Engineer: Our starting design is an antibody Fv against a STAS/SEC14 domain-containing protein from Alteromonadales.

Target: MKQHGSYQLELRDRTIIVRFTAAWNRETAESMCRDFLELAQTLAAKPWACLVDLRDWGLGGPEVMEPIFEVNHWCAANNQQFEAVVCSKQLQQFFIQQLHTALPNTESRFFETEAEALDWLNDKGFC

Starting design: VH: QVQLQQSGAELMKPGASVKISCKATGYTYRPNKIAWVKQRPGHGLEWIGEILPYRDRINYNEKFKGKATFTADTSSNTAYMQLSSLTSEDSAVYYCARWISHKFAPVYWGQGTTLTVSS VL: DIQMTQTTSSLSASLGDRVTISCRASQDEEFVLNWYQQKPDGTVKLLIYYYGYLNSGVPSRFSGSGSGTDYSLTISNLEQEDIATYFCQQESVQSATFGGGTKLEIK

Structure prediction before any mutation:
């Protein structure tokens, strides 16, 4: 089945920035997870952080959650310390909060703007 | 197969406190959200709140703040709810329910614990 | 706070009927909607999650639909085992609230 929706990944020093766009299906989530892990594996030996920009994300069904949950489980075991999430809708926040159950030791926070999220990560020494 | 086993029925006097347990078996661990739900006789289901033991997060329905207190023992996979200062309005069946993170809903429900508060 | 209203508290139908149970949210806010069945013995089961996804083991005669503030649970080809009370539930970042329930009885 073809991907629906898209994403963009960027690595800034020890911070991965990922942007979700439009409504996702399973294929898009799996593709993002593979690409994300490829970047995150290069950071795994030392503390790192993530910024997730959801402002243009149209969500997805429960099948989108499974691959992302497994990536979060890996991240928790591999030194992700911070995650800043930029949301424009409460349901985006609800989705990510459910996924954060796999990130027990990662400090996470939700923001309305990217500027606030970057400020927070800068205060933690990242970005 | 995940099963939630709740502690047995309780008969209590007004003003007392009671602690209800909810033990999960059949899965190894996963940090999961556990909700507590109240049902008075002849009434619907009422959300008391939820606990995420692994993230040290508790969310209470405002109506139950000061009445209910949630705790969990992750090593025994057991959640607890304590109800304080019992009144006859606390007489109900209490359920625990556990989420699977990818379904956005409590999939597993305990059998219920009947609490009777009599003067 | 999002309140969930099930206007019909009790409903009678015949075996084989198609039954629709309604649920309305007080606000057109972002939430996830679920449906539950409570049998007469008190057993509670998840039927439908995330608006319209069937939980494992739930017969296909159950379906969920709706959007915005108005949602429905439909049971096609009603069977004796479907005698129960049905609850809708919203979940959001702030709360999880149930509708008042609709008790389904067989004529």
């Amino acid at each position: 089945m073809k991907q629906h929706g898209s994403y963009q990944l960027e690595l800034r020093d020890r911070t991965i920035i990922v942007r979700f766009t439009a409504a996702w299906n399973r294929e898009t989530a799996e593709s993002m997870c593979r690409d994300f892990l490829e970047l995150a594996q290069t950071l795994a030996a030392k503390p790192w952080a993530c910024l997730v920009d959801l402002r243009d994300w149209g969500l997805g069904g429960p099948e989108v959650m499974e691959p992302i949950f497994e990536v979060n489980h890996w991240c928790a075991a591999n030194n992700q310390q911070f995650e800043a999430v930029v949301c424009s809708k409460q349901l985006q926040q609800f989705f990510i909060q459910q996924l954060h159950t796999a990130l027990p030791n990662t400090e996470s926070r939700f923001f309305e703007t990217e500027a606030e999220a970057l400020d927070w990560l800068n205060d933690k020494g990242f970005c | 197969q995940v099963q939630l086993q709740q502690s047995g029925a309780e008969l209590m006097k007004p003003g007392a406190s009671v602690k209800i347990s909810c033990k999960a078996t059949g899965y190894t661990y996963r940090p999961n959200k556990i909700a507590w739900v109240k049902q008075r006789p002849g009434h619907g289901l009422e959300w008391i709140g939820e606990i995420l033991p692994y993230r040290d997060r508790i969310n209470y329905n405002e109506k139950f703040k000061g009445k209910a207190t949630f705790t969990a023992d992750t090593s025994s996979n057991t959640a607890y709810m304590q109800l304080s200062s019992l009144t006859s309005e606390d007489s109900a069946v209490y359920y625990c329910a556990r989420w699977i993170s990818h379904k956005f809903a409590p999939v597993y429900w305990g059998q219920g614990t009947t609490l009777t508060v009599s003067s | 706070d999002i309140q969930m209203t099930q206007t019909t508290s009790s409903l009678s139908a015949s075996l084989g009927d198609r039954v629709t149970i309604s649920c309305r949210a007080s606000q057109d806010e972002e939430f996830v909607l679920n449906w539950y069945q409570q049998k007469p013995d008190g057993t509670v089961k998840l039927l439908i999650y995330y608006y319209g996804y069937l939980n494992s083991g739930v017969p296909s005669r159950f379906s969920g639909s709706g959007s915005g503030t108005d949602y429905s649970l439909t049971i096609s080809n009603l069977e004796q085992e479907d005698i129960a009370t049905y609850f809708c539930q919203q979940e959001s970042v702030q709360s999880a609230t149930f509708g008042g329930g609709t008790k389904l009885e067989i004529k």

How does it sit?

Analyst: Every structure and binding effect here is predicted, not measured. Numbering is sequential along each chain; binder residues are marked VH or VL, and unmarked ones are the target's.

The Fv covers a largely helical surface. VH Phe104 nestles against Pro62, Met65, Phe94, Phe95 and Gln98. VL Tyr49, Tyr50 and Tyr53 surround Pro62, while VL Val32, Glu91 and Val93 meet Phe94. CDR-H2 reaches the loop around Pro104.

Engineer: What happens with VH L52S plus VL V32F, Y53R and S92K?

Analyst: Computed binding goes down sharply. No reliable pose emerges, so the new contacts are unknown. VL Val32 originally rests on Phe94, and VL Tyr53 lies against Pro62 and hydrogen-bonds to Glu63. Disturbing either could be costly, but four simultaneous mutations leave the cause open.

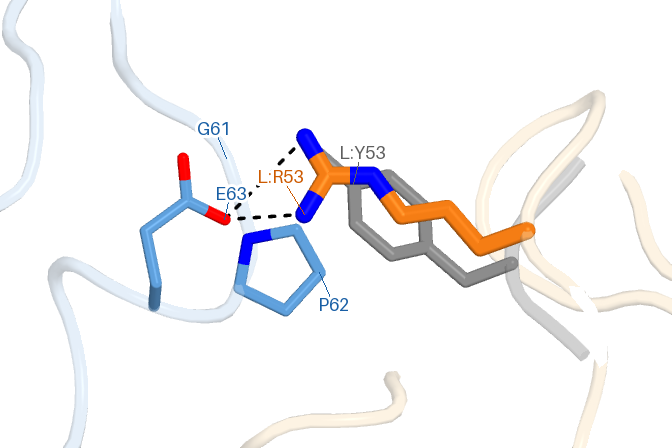
VL Y53R near target Gly61, Pro62 and Glu63, with the old side chain gray, the new one orange and target residues blue. These views use one predicted model apiece and draw its polar contacts as dashes; the description keeps to bonds found in a majority of the models.

Engineer: And VH R55L alone?

Analyst: Predicted binding is essentially unchanged. The arginine hydrogen-bonds to Ser108 and the backbone of His100, Leu103 and Thr106; leucine instead leans on Pro104. VH Trp99 also gains a hydrogen bond to Gln98. The arginine's network appears replaceable, so we keep the starting design without any advantage either way.

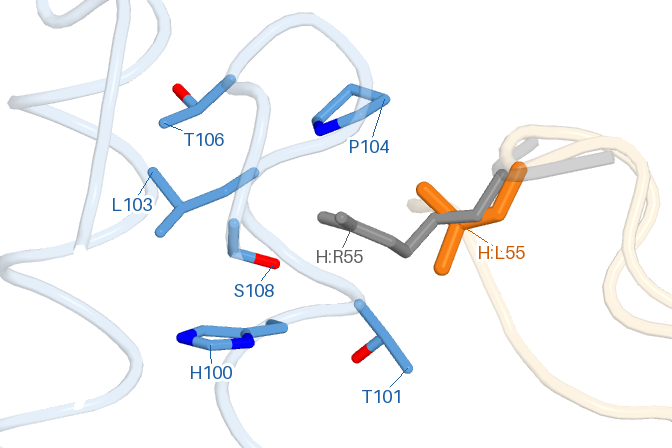
VH R55L beside target His100, Leu103, Pro104 and Thr106.

Engineer: How about VH W99L and S101L with VL E30D and S92V?

Analyst: That variant is far inferior by the score and has no dependable pose. Leucine may be too large where VH Ser101 meets Phe69, or the shorter aspartate may miss the hydrogen bonds from VL Glu30 to the Gln90 and Leu91 backbone. Neither explanation is isolated.

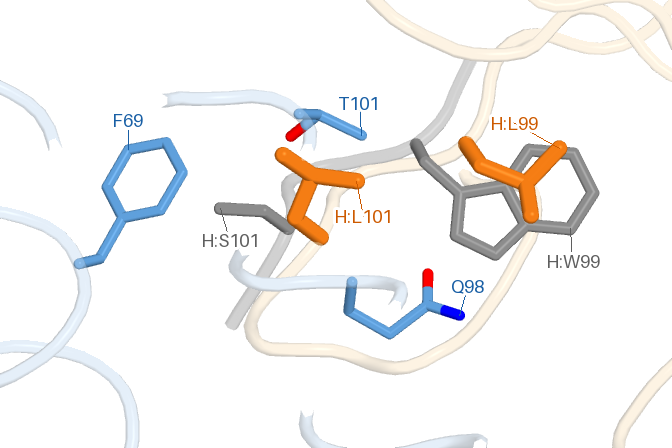
VH S101L and W99L near target Phe69, Gln98 and Thr101.

Engineer: What does VH R30K do?

Analyst: Computed binding holds level. The arginine only grazes Phe69 and Glu70, and lysine keeps the charge without any lasting contact, so there seems little to lose.

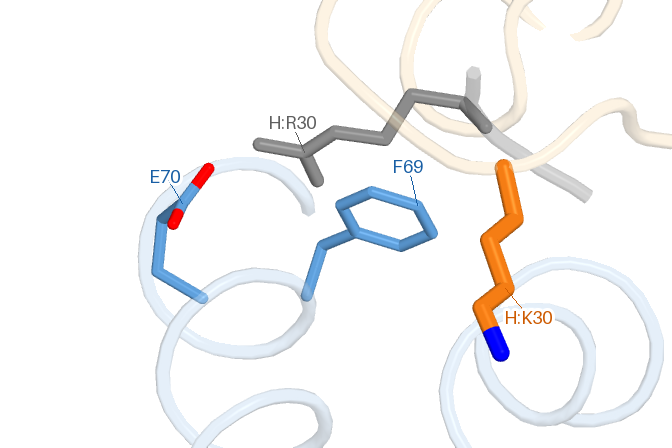
VH R30K near target Phe69 and Glu70.

Engineer: And VL S92L with Q94M?

Analyst: The pair is predicted to diminish binding. VL Ser92 brushes Phe94, and leucine does little more, also skimming Gln90. Methionine loses the faint contact of VL Gln94 with Gln90. VH Tyr29 gains packing on Phe69 and His73, so the contacts don't readily explain the decline.

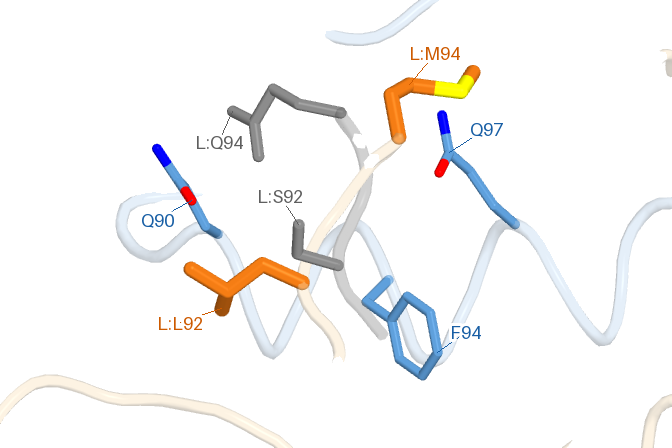
VL S92L and Q94M near target Gln90, Phe94 and Gln97.

Engineer: What about VH P31R?

Analyst: The score stays about the same. Proline skims Thr101, whereas the long arginine reaches Pro104, but VH Ser101 loses its contact with Phe69. Those changes may cancel. The starting design remains the best design so far.

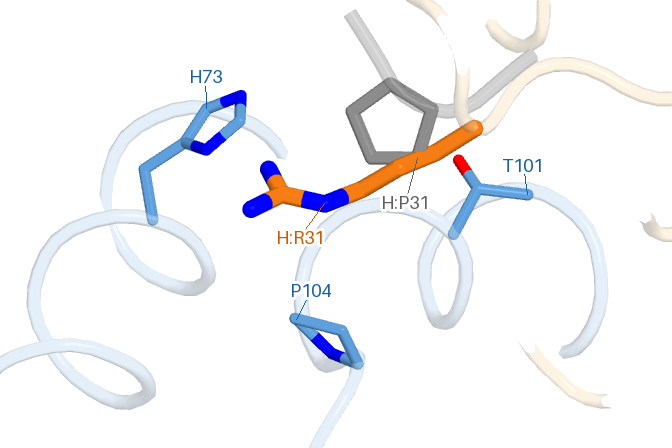
VH P31R with target His73, Thr101 and Pro104.

Engineer: Suppose we combine VH S101G with VL Y50H, Y53N and S92R?

Analyst: It is predicted to bind much more weakly, with no trustworthy placement. The two tyrosines normally flank Pro62, with VL Tyr50 also touching Phe95 and hydrogen-bonding to the Gly60 backbone. Aromatic rings pack well against proline, so smaller, more polar replacements are plausible culprits, though the other mutations may contribute.

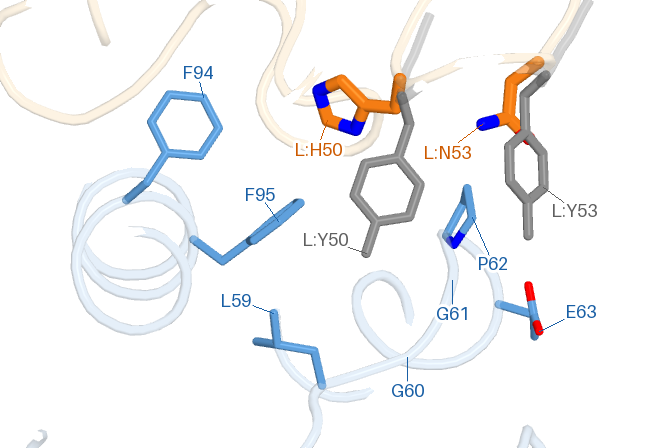
VL Y50H and Y53N around target Gly60, Pro62, Glu63 and Phe95.

Engineer: How does VH W99R fare?

Analyst: Computed binding goes up, making this the best design so far. Both side chains make only marginal contact with Gln98. VL Val93 gains packing on Gln90, but that also happens in the neutral variants, so the contacts don't account for the gain. A flexible polar side chain may simply suit this spot better than a bulky ring.

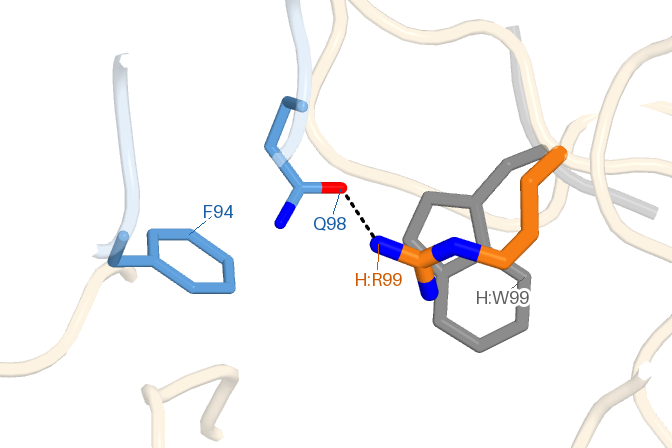
VH W99R near target Phe94 and Gln98.

Engineer: On that background, what about VH Y54S and S101A?

Analyst: Together they are predicted to boost binding, and both carry forward. VH Tyr54 has no stable contact by this stage, and serine just brushes Pro104. Alanine keeps the packing of VH Ser101 on Phe69 and Gln98 while giving up hydrogen bonds to Thr101 and the Gln98 backbone. VL Glu30 also settles against Lys89 and Leu91. A methyl group may suit the neighbouring phenyl ring, but the credit can't be divided.

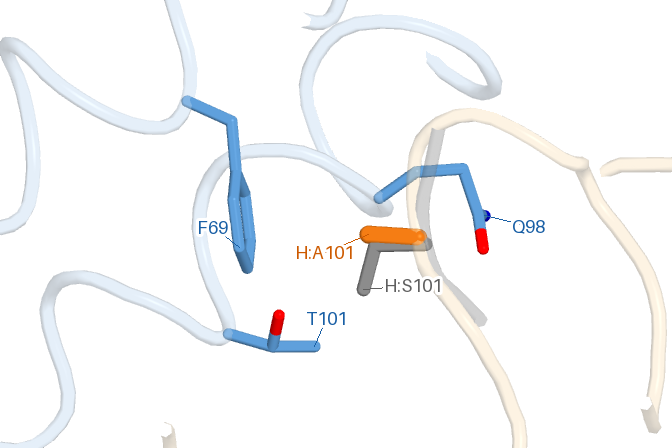
VH S101A against target Phe69, Gln98 and Thr101.

Engineer: And VH K33Y, R57K and H102Y with VL S92G?

Analyst: Computed binding hardly moves, so none is retained. VH Tyr33 meets Thr101 as the lysine does, and VH Tyr102 adds Phe69 to the histidine's contacts with Met65 and Glu66. However, VH Lys57 loses the arginine's light touch on the Pro104 loop, VL Glu30 loses its new packing, and VL Tyr50 loses its bond to Gly60. Gains and losses may balance.

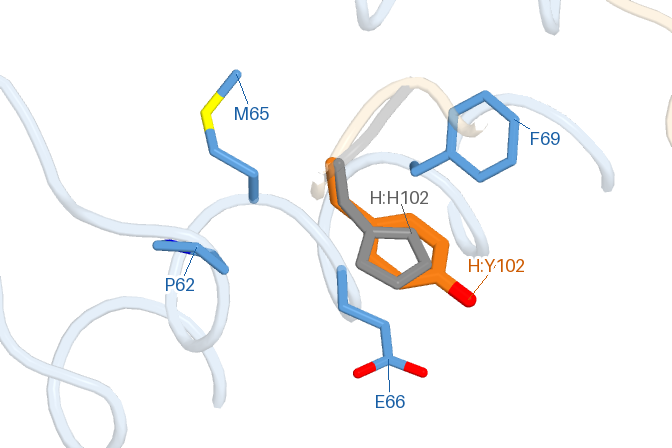
VH H102Y near target Met65, Glu66 and Phe69.

Engineer: What of VH H102M with VL E30F, Y49F and Y53F?

Analyst: Computed binding goes down steeply, and no convincing pose remains. All four replacements remove polar groups. Phenylalanine cannot reproduce the side-chain hydrogen bonding of VL Glu30 to the Leu91 backbone or VL Tyr53 to Glu63. That may matter, although no single mutation can be blamed.

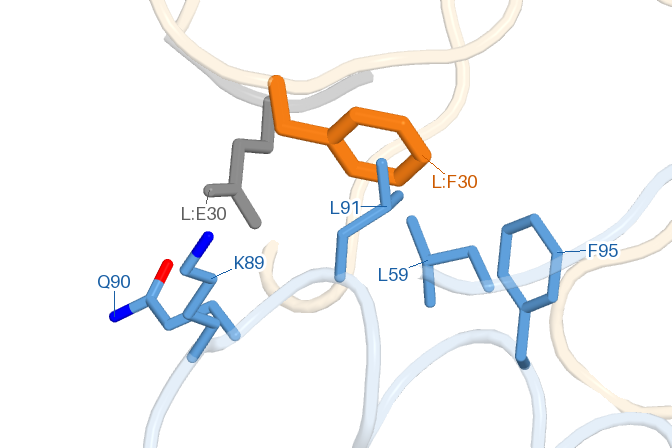
VL E30F, overlaid on the earlier design's pose, near target Lys89, Gln90 and Leu91.

Engineer: How about VH K33Y, R55S and D56G with VL Y51T?

Analyst: This variant is predicted to bind more tightly and becomes the best design so far. VH Tyr33 preserves contact with Thr101. VH Ser55 stays against Pro104 but gives up the arginine's hydrogen bond to Asn105. VH position 56 and VL position 51 make no lasting contact before or after. Smaller CDR-H2 residues might help the loop settle, since VH Arg57 hydrogen-bonds to the target backbone here, but that is an inference.

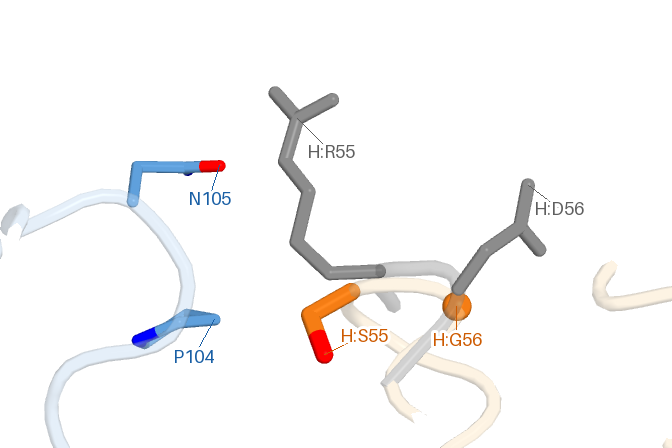
VH R55S and D56G beside target Pro104 and Asn105.

Engineer: What does VL V32Y do?

Analyst: It is predicted to diminish binding greatly. Tyrosine keeps the valine's contact with Phe94 and adds Leu91, yet VH Phe104 loses Phe94, VL Tyr50 loses Phe95, and VH Arg57 loses its bond to Pro104. The larger ring probably crowds the hydrophobic centre, which would also fit the earlier variant containing VL V32F.

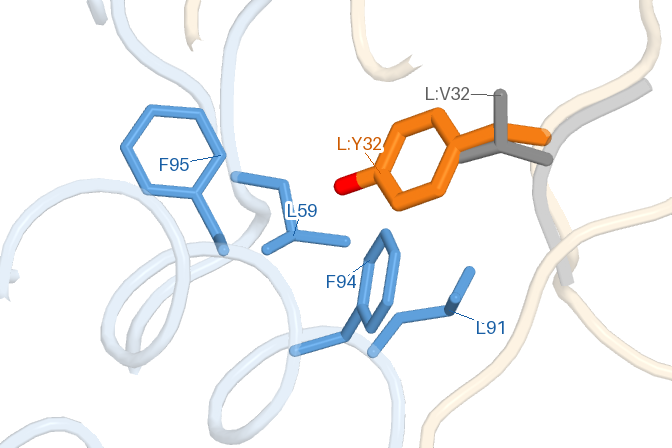
VL V32Y among target Leu91, Phe94 and Phe95.

Engineer: And VH S54F and R99L with VL Y53F and E91Q?

Analyst: That is inferior by the score, so we discard it. VH Leu99 loses the hydrogen bond that arginine now makes to Gln98. VL Phe53 still covers Pro62 but lacks the hydroxyl for Glu63. VH Phe54 makes no stable contact, VL Gln91 stays on Phe94, and VH Arg57 loses its bond to Pro104. The missing hydrogen bonds are a plausible shared cause.

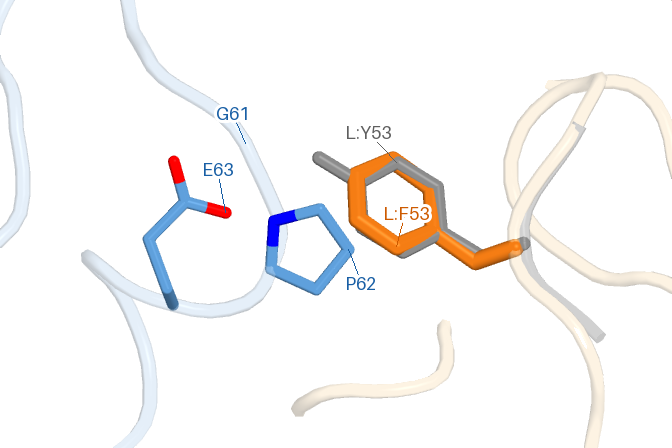
VL Y53F beside target Pro62 and Glu63.

Engineer: Which design is best overall?

Analyst: The one carrying VH K33Y, Y54S, R55S, D56G, W99R and S101A with VL Y51T. It is far superior to the start by the score, with a confidently predicted interface.

Final design: VH: QVQLQQSGAELMKPGASVKISCKATGYTYRPNYIAWVKQRPGHGLEWIGEILPSSGRINYNEKFKGKATFTADTSSNTAYMQLSSLTSEDSAVYYCARRIAHKFAPVYWGQGTTLTVSS VL: DIQMTQTTSSLSASLGDRVTISCRASQDEEFVLNWYQQKPDGTVKLLIYYTGYLNSGVPSRFSGSGSGTDYSLTISNLEQEDIATYFCQQESVQSATFGGGTKLEIK

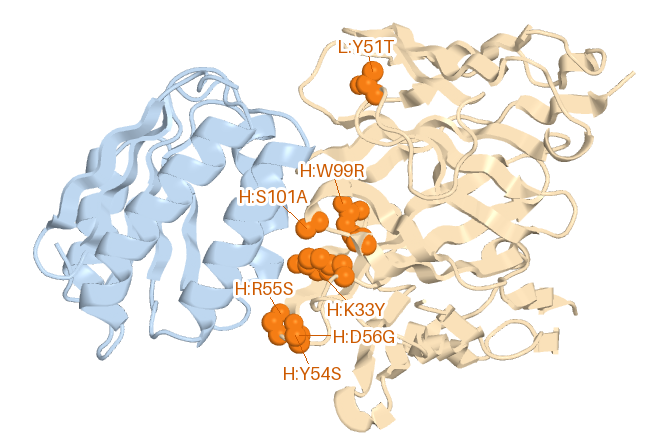
The final complex, with the target pale blue, the binder pale orange and mutated side chains as orange spheres.

Engineer: So what does this target want?

Analyst: The predictions favor an aromatic centre: VH Phe104 against Met65, Phe94 and Phe95, VL tyrosines 49, 50 and 53 around Pro62, and a compact VL Val32 on Phe94. Around it they favor hydrogen-bonding side chains: VH Arg99 for Gln98, VL Tyr53 for Glu63, and VL Glu30 and VH Arg57 for exposed backbone. Small residues at VH 54 to 56 and 101 also fare well, though they succeed only in combinations. Avoid a bulky ring at VL 32, and be wary of trading those polar partners for purely hydrophobic side chains.